The helical face of this bacterial MarR family winged helix-turn-helix transcriptional regulator posed a problem of mixed chemistry. Aromatic and aliphatic side chains lay among lysines, histidines and carboxylates, so an antibody Fv had to cover nonpolar surface without burying polar groups unpartnered.

Target sequence: MECDIDMLERINEGLRLIHKKQELILDKVLTPYEITSLQFRIIFKVHKYGAIRVSQLAHKVDVLPSSLTRMVDHLVKNELLQRGYDKEDRRAVVIELTEKGNEVFTQVMDVYIQTASQYNLEDMESGVVTFMDFMKKLDGTMEELHPEKTT

Starting Fv: VH: QVQLVQSGAEVKKPGASVKVSCRASGYTSTNIAVSWVRQAPGQGLEWMGWIGLLSLNPDYSQKLQGRVTMTTDTSTNTVYMELRTLQSDDTAVYYCARHAPWLLAFLYYDDMDVWGQGTTVTVSS VL: DVVMTQSPLSLPVTLGQPASISCRSSQSFRHRYGKRHLNWFQQGPGQSPRRLIYKASNRASGVPDRFSGSGSGTDFTLKISRVEAEDVGVYYCMQSLRFPYTFGGGTKVEIK

Here is the predicted structure of the unmutated complex.
């Protein structure tokens, strides 16, 4: 494999920039709702799972439990989420969307999907998948060519 | 052309466990997920859960929570599904099915676009 | 859980005639985002399922244009404009909007 580190760095930077631009689009869509993109990811996961224990939610959104608690507190205060107790274990706190939270989720997702369609992001996804598969092939080739050196 | 190839048929006794493998071959992204879906004889399809190929955090159907474990081996692009404490009503064909992510935004998947050939598991005394 | 209800459960059809299969969900697939999670699968006798329709109305690769999907909200329809012999099998709708993912009960299409 003849790929240099500068080329790999440029490819990775391009992927990071694509991701960052998608987050900026979502942040702009979220402005009227006064929630951050990370808080919206919480709403998204709660929508997907339904009522979910706080400990499970922390794992699913890949954030520290303390950070999750603060973000959930804000979303509950804004009436987008509500807390309850698990039916089978009253010591376990569960989180679920309110009706207002479901309405916000639907509105945000519709605007985001319409915005993404305008930029033809599906073509971009195909290109990114192609780059990820190329990177996997490069990793395999680099392992085959990598000498077992101790120096 | 992604293909999903599953392990062979199994005959088990009640109380035993079964572990079915599903290997992805051909062109594949490392950021995919695999569902397991079962079909009892003469019955419809039942989703069991899913796991990402790079993920350590599967999602299971609540009905099967506690009896099912899904794992991955990224060196072989293989997903495993283990179902424990088998009973006769677990007799079914078990399928794996691929989900490919749509956009890097993590918001939804291109669901179950490729299916494995199925693995028959028979549970009888 | 989101319940997906298909009708009819059995659909005998004459070759060359149209067929229509209904799928109704217990929860609304509102707007653009929701209906992107409605899929249709075909399972021929003794075969694995294969995807026919995704995002409610998009034909999967290799699926003949006699198959079409439509609908929104809670009501979705799969249509076959002219049934052919190879269309025999069981058809399932499936939702991936919320966990657990759920399938309809299936519609068995047969040639009479």

All structures were modelled, and calculation rather than measurement decided whether a swap strengthened, weakened or maintained binding. Numbering runs sequentially along each chain; H: and L: mark the binder's heavy and light chains, and target residues carry no prefix. Each candidate was built on and compared with the working design, the best so far.

## Candidate 1

With L:H31F, L:R98S and L:Y101Q, predicted affinity decreased. L:Phe31 lay against Thr106 and Asp110 as the histidine had, but the shorter CDR-L3 side chains gave up hydrogen bonds from L:Arg98 to His47 and Asn102 and from L:Tyr101 to Lys48, plausibly explaining the decline.

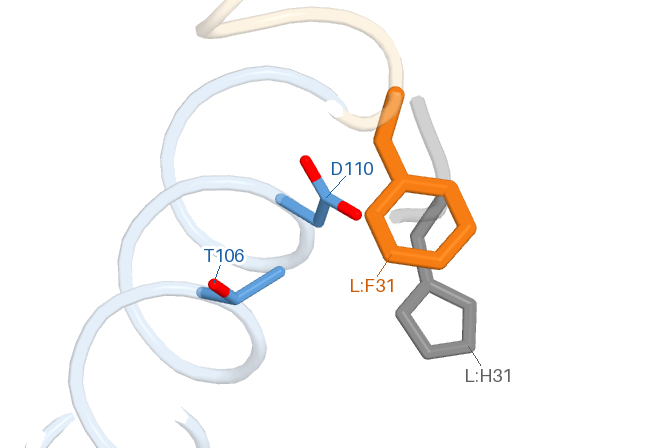
L:H31F beside Thr106 and Asp110, with the old side chain gray, the new one orange and target residues blue. The close-ups each come from a single predicted structure, whose polar contacts are dashed; the description keeps to bonds found in a majority of the models.

## Candidate 2

The combination of H:D59P, H:L103A and L:L97T was strongly disfavored by the calculation. No reliable pose emerged, leaving the cause uncertain. Proline could not reproduce H:Asp59's salt bridge to Lys60 or hydrogen bond to Tyr49, and the leucines that had met Glu125 and His47 were both shortened.

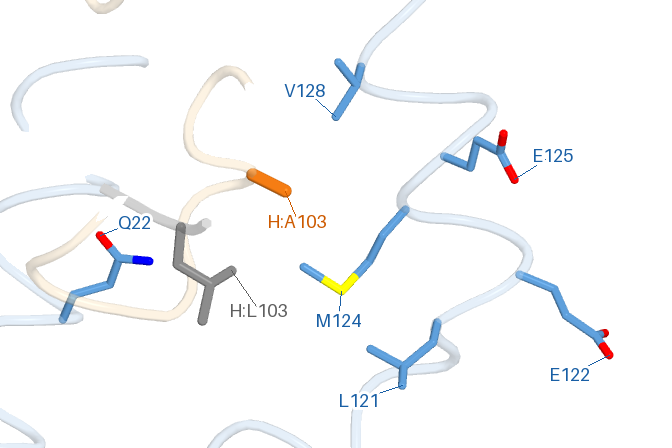
H:L103A near Gln22, Leu121, Met124 and Glu125.

## Candidate 3

H:T28L, L:R98G and L:F99I were expected to give a weaker binder. H:Leu28 reached Val129, and L:Ile99 preserved the contacts with Lys48 and Tyr49. Glycine, however, removed L:Arg98's hydrogen bonds to His47 and Asn102, which may have outweighed the added packing.

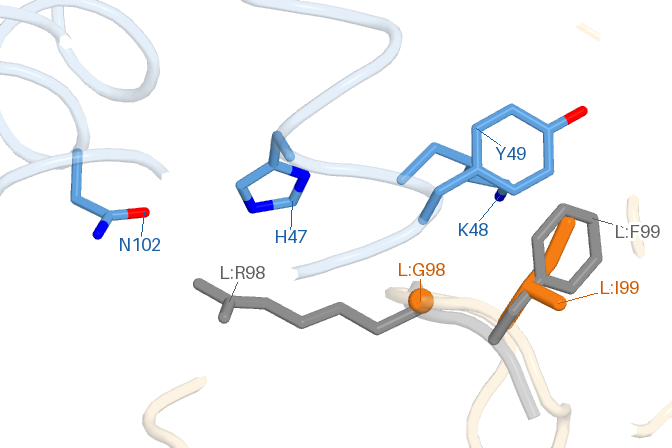
L:F99I and L:R98G with His47, Lys48, Tyr49 and Asn102.

## Candidate 4

Pairing H:Y27P with L:Y33E lowered predicted affinity. H:Tyr27 had only grazed Asp133, whereas L:Tyr33 in CDR-L1 had covered Phe105, Met109 and Ile113. Glutamate left that nonpolar patch for Thr106 and brought a probably repulsive charge near Asp110.

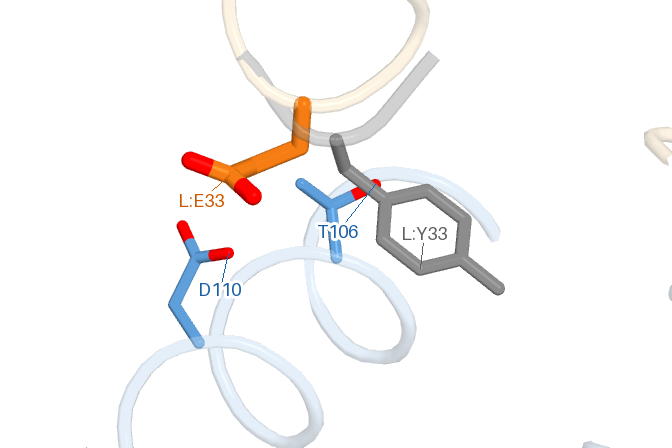
L:Y33E near Thr106 and Asp110, with the old binder superposed on the new pose.

## Candidate 5

The calculation favored H:T28V, H:F106I and L:F99Y, and all three entered the working design. In CDR-H3, H:Ile106 exchanged a marginal contact with Phe44 for packing against Gln22 and a backbone hydrogen bond to Tyr112. L:Tyr99 kept its predecessor's contacts, and H:Val28 made no lasting ones. The pose shifted, pairing H:Asp59 with Lys45, so the benefit may have been distributed.

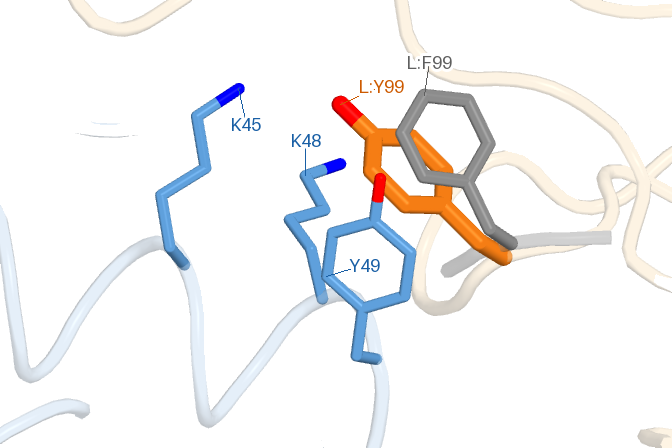
L:F99Y with Lys45, Lys48 and Tyr49.

## Candidate 6

Introducing H:L104I, L:H31G and L:Y33K decreased predicted affinity. H:Ile104 kept Ile25 while trading Tyr119 for Met124, and L:Gly31 lost Thr106. L:Lys33 touched only Asp110, forfeiting the tyrosine's nonpolar contacts and the hydrogen bond it had by then formed with His47.

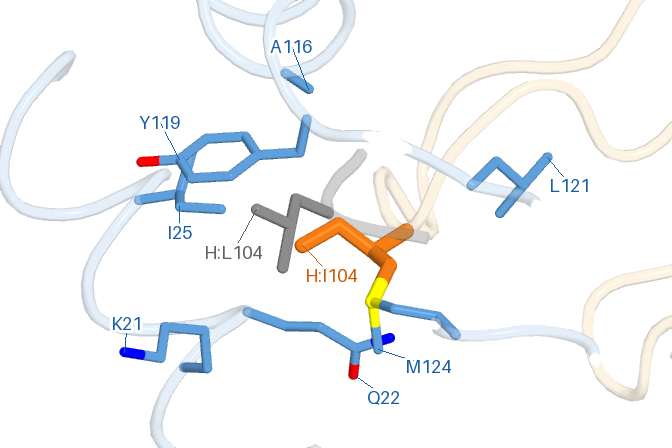
H:L104I among Gln22, Ile25, Tyr119 and Met124.

## Candidate 7

H:L104I and L:H31G left predicted affinity essentially unchanged and were not retained. H:Ile104 moved to His19, its backbone bonding to Gln22, while L:Gly31 scarcely reached Asp110. Because only L:Y33K separated this candidate from the preceding one, the lysine appeared responsible for that earlier decrease.

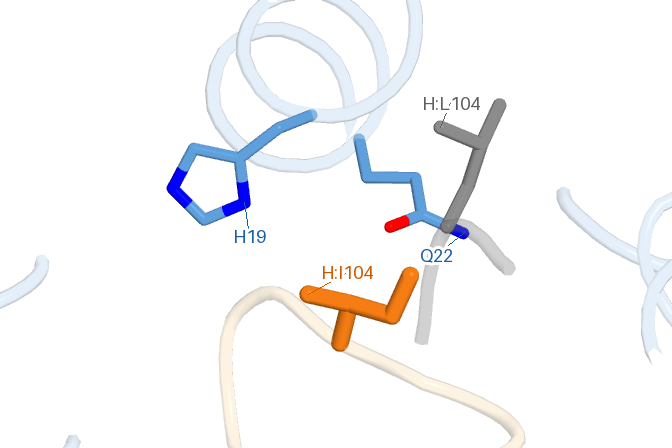
H:L104I beside His19 and Gln22, with the old binder superposed on the new pose.

## Candidate 8

The calculation was roughly indifferent to H:L104Q, L:L97Y and L:Y101H, and the working design stood. Both light-chain replacements preserved the hydrogen bonds to His47 and Lys48. H:Gln104 lost Ile25 and Tyr119, suggesting that this packing was dispensable or offset by gains such as a salt bridge between L:Arg30 and Glu99.

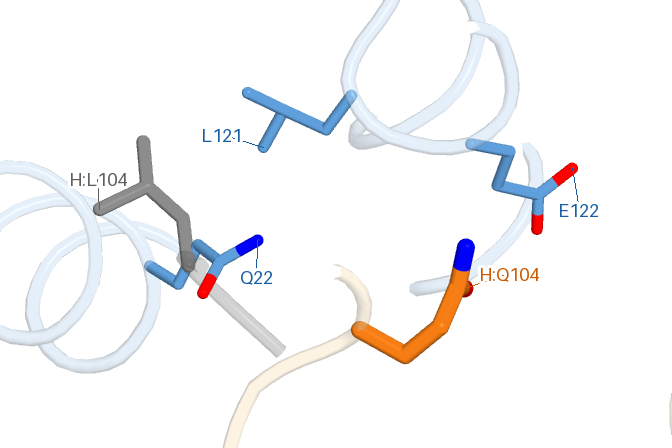
H:L104Q near Gln22, Leu121 and Glu122, with the old binder superposed on the new pose.

## Candidate 9

With H:D59E, L:R98E and L:Y99E, the Fv was expected to be a much weaker binder. It could not be placed confidently on the target. The replaced residues had engaged Lys45, His47, Lys48 and Tyr49; despite the lysines, three glutamates perhaps could not substitute for their packing and hydrogen-bond geometry.

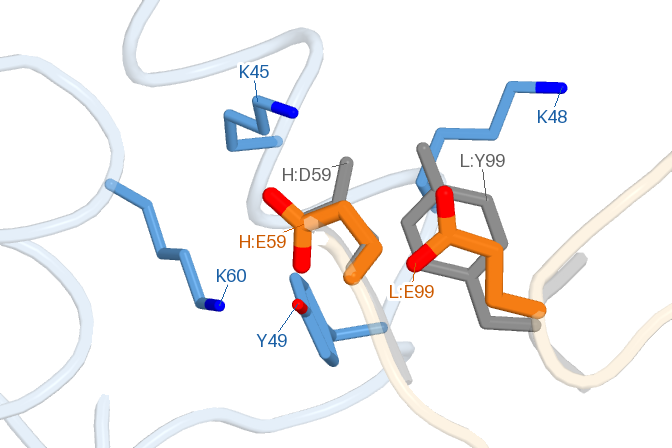
L:Y99E and H:D59E near Lys45, Lys48, Tyr49 and Lys60, with the variant superposed on the earlier pose.

## Candidate 10

H:L103I, H:Y108W and L:Y33L sharply decreased predicted affinity. H:Ile103 moved from Ile18 and Met124 to Leu121 and Val128, losing a backbone hydrogen bond to Gln22. H:Trp108 left Ile113 and merely brushed Phe44, while L:Leu33 retained only Met109. Any of these losses could have contributed.

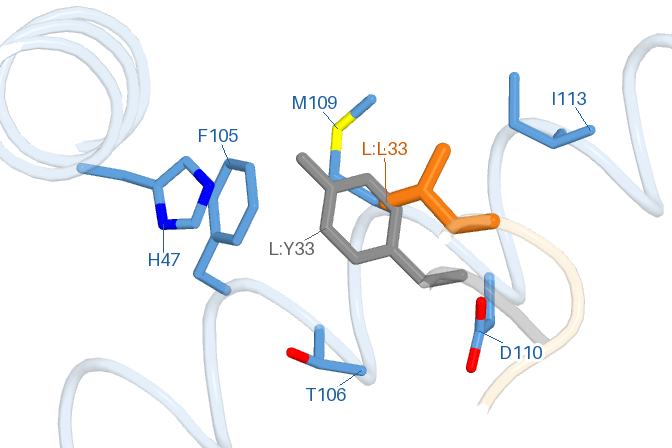
L:Y33L with His47, Phe105, Met109 and Ile113.

## Candidate 11

The pair H:P58Y and L:Y33W was heavily disfavored by the calculation. H:Tyr58 kept the backbone bond to Lys60. L:Trp33 held the nonpolar patch and His47 and added Phe44, but lost its backbone bond to Asp110. The shifted pose also separated H:Asp59 from Lys45, yet other contacts formed, leaving so large a penalty poorly explained.

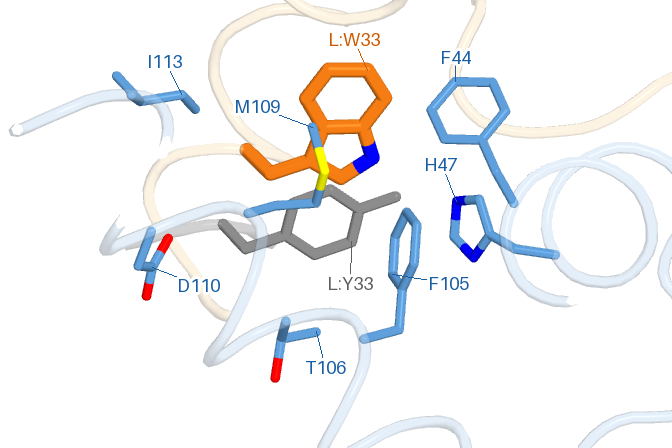
L:Y33W with Phe44, His47, Phe105, Met109 and Ile113.

## Candidate 12

Under H:L104I and L:Y33K, predicted affinity fell steeply. H:Ile104 still found nonpolar partners in Ala116 and Tyr119, whereas L:Lys33 again met only Asp110. A flexible cation seemed a poor substitute for the ring, even beside a carboxylate.

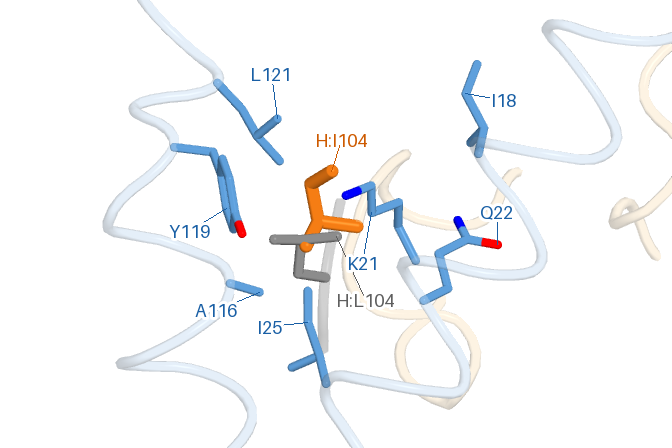
H:L104I among Ile25, Ala116, Tyr119 and Leu121.

## Candidate 13

H:L103P, L:L97F and L:Y99F were expected to weaken binding. Both phenylalanines maintained the contacts along His47 to Tyr49. H:Pro103 exchanged Ile18 and Met124 for Leu121 and lost the backbone bond to Gln22, possibly because proline constrains the loop and lacks an amide hydrogen.

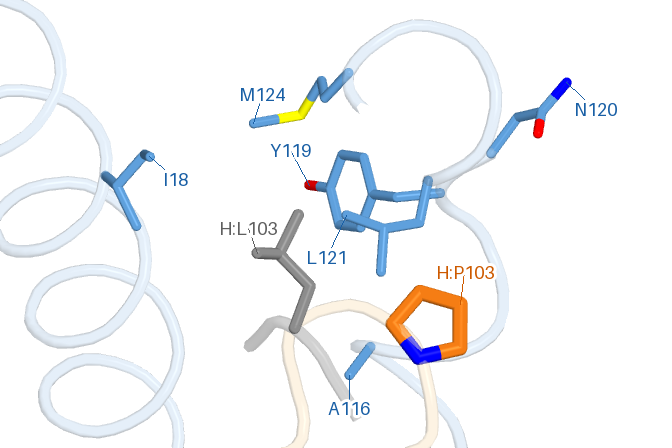
H:L103P with Ile18, Leu121 and Met124.

## Candidate 14

With H:L104I and H:Y108V, predicted affinity increased, and both swaps were carried forward. H:Ile104 left Ile25 and Tyr119 for His19 and a backbone bond to Gln22, while H:Val108 met Phe44 instead of Ile113. The smaller valine may have let CDR-H3 settle differently, although neither swap was tested alone.

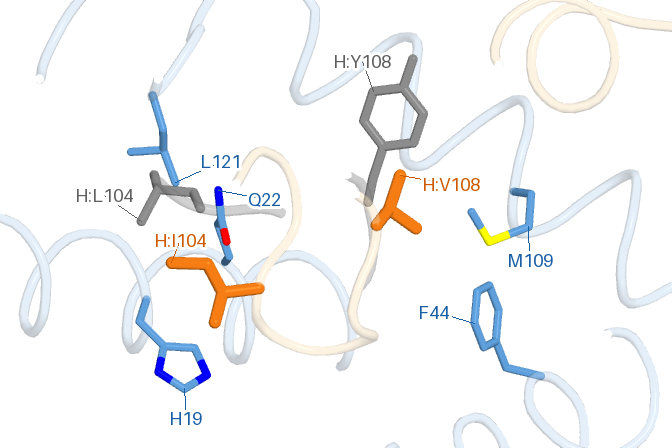
H:L104I and H:Y108V near His19, Gln22 and Phe44, with the old binder superposed on the new pose.

## Candidate 15

Adding H:S29F, H:A105V and L:R32F gave an expected stronger binder, which became the working design. In CDR-H1, where serine had hardly reached the target, H:Phe29 covered Leu121, Met124 and Glu125. H:Val105 kept Gln22 and Glu23, adding His19 and a backbone bond to Gln22. L:Phe32 retained Asp110 and Gln114 but lost Ile113. Greater nonpolar burial plausibly underlay the joint gain.

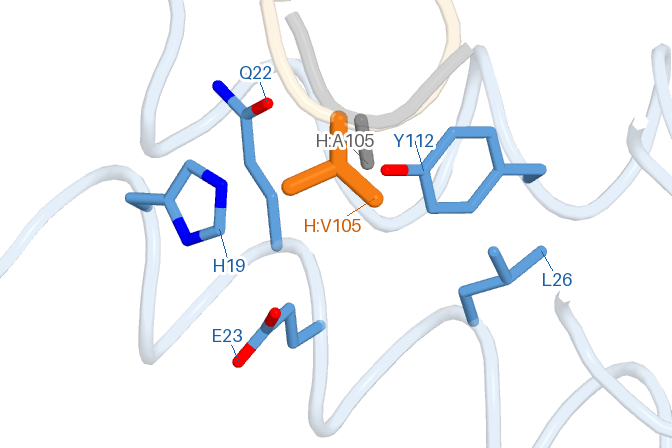
H:A105V with His19, Gln22 and Glu23.

## Candidate 16

The calculation disfavored H:P101A with L:H37R. Alanine loosened the proline's packing against Leu121, a contact that H:Phe29 also lost. Where L:His37 had only skimmed Lys48, arginine set a positive charge beside it, probably adding repulsion.

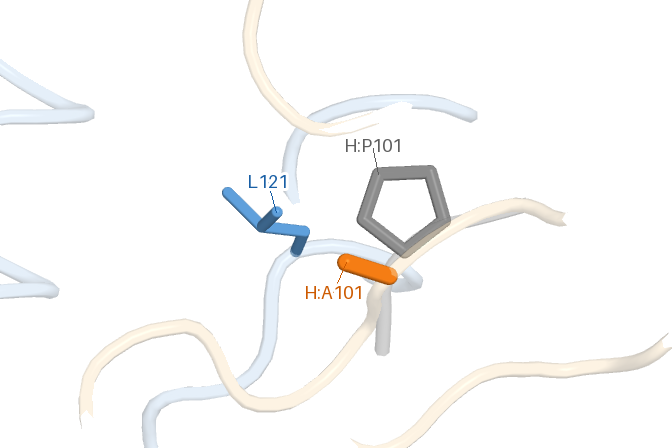
H:P101A beside Leu121.

## Candidate 17

H:N57D and H:V105F together decreased predicted affinity. In CDR-H2, H:Asp57 formed a salt bridge with Lys60 but lost asparagine's hydrogen bond to the His59 backbone. H:Phe105 reached Leu121 while surrendering His19, Glu23 and the backbone bond to Gln22, suggesting that the ring fitted less well than valine.

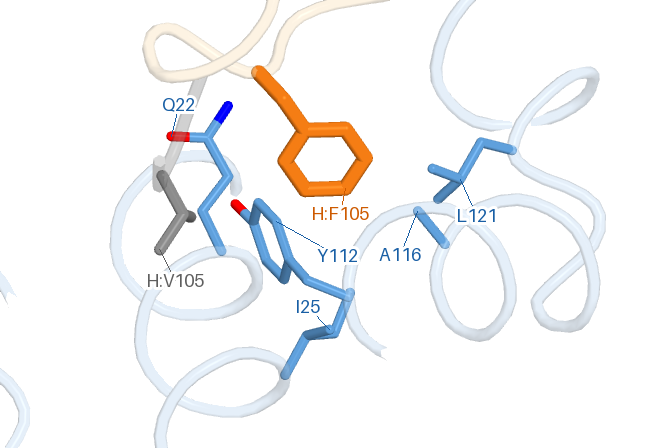
H:V105F near Gln22, Tyr112 and Leu121, with the old binder superposed on the new pose.

## The resulting interface

Candidate 15 was the best overall, with predicted affinity far above that of the start. It carried H:T28V, H:S29F, H:L104I, H:A105V, H:F106I, H:Y108V, L:R32F and L:F99Y.

Final Fv: VH: QVQLVQSGAEVKKPGASVKVSCRASGYVFTNIAVSWVRQAPGQGLEWMGWIGLLSLNPDYSQKLQGRVTMTTDTSTNTVYMELRTLQSDDTAVYYCARHAPWLIVILVYDDMDVWGQGTTVTVSS VL: DVVMTQSPLSLPVTLGQPASISCRSSQSFRHFYGKRHLNWFQQGPGQSPRRLIYKASNRASGVPDRFSGSGSGTDFTLKISRVEAEDVGVYYCMQSLRYPYTFGGGTKVEIK

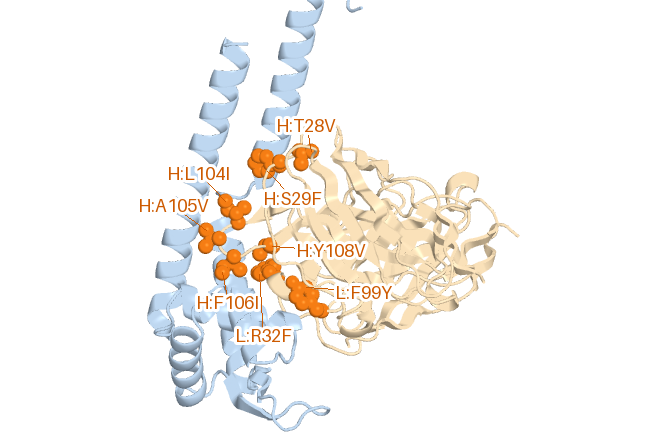
The final complex, with the target pale blue, the binder pale orange and side chains differing from the start as orange spheres.

Because swaps came in groups, preferences at single positions remained inferences. The predictions favored a hydrophobic CDR-H3 with branched aliphatic residues: H:Leu103 against Tyr112 and Ala116, H:Ile104 and H:Val105 against His19 with backbones bonded to Gln22, and H:Ile106 among Leu26, Phe40 and Phe44. The rings of H:Phe29, H:Pro101 and H:Trp102 covered the surface around Leu121.

In the light chain, the calculation preferred L:Tyr33, which combined packing on Phe105, Met109 and Ile113 with hydrogen bonding to His47; every candidate placing a charged, aliphatic or larger residue there was disfavored. The polar edge suited an amide at H:Asn57, a short carboxylate at H:Asp59 between Lys45 and Lys60, and CDR-L3 hydrogen bonds to His47 and Lys48. The predictions argued against replacing H:Leu103, H:Asp59 or L:Arg98, against like charges beside Asp110 or Lys48, and against bulk gained at the expense of backbone hydrogen bonds.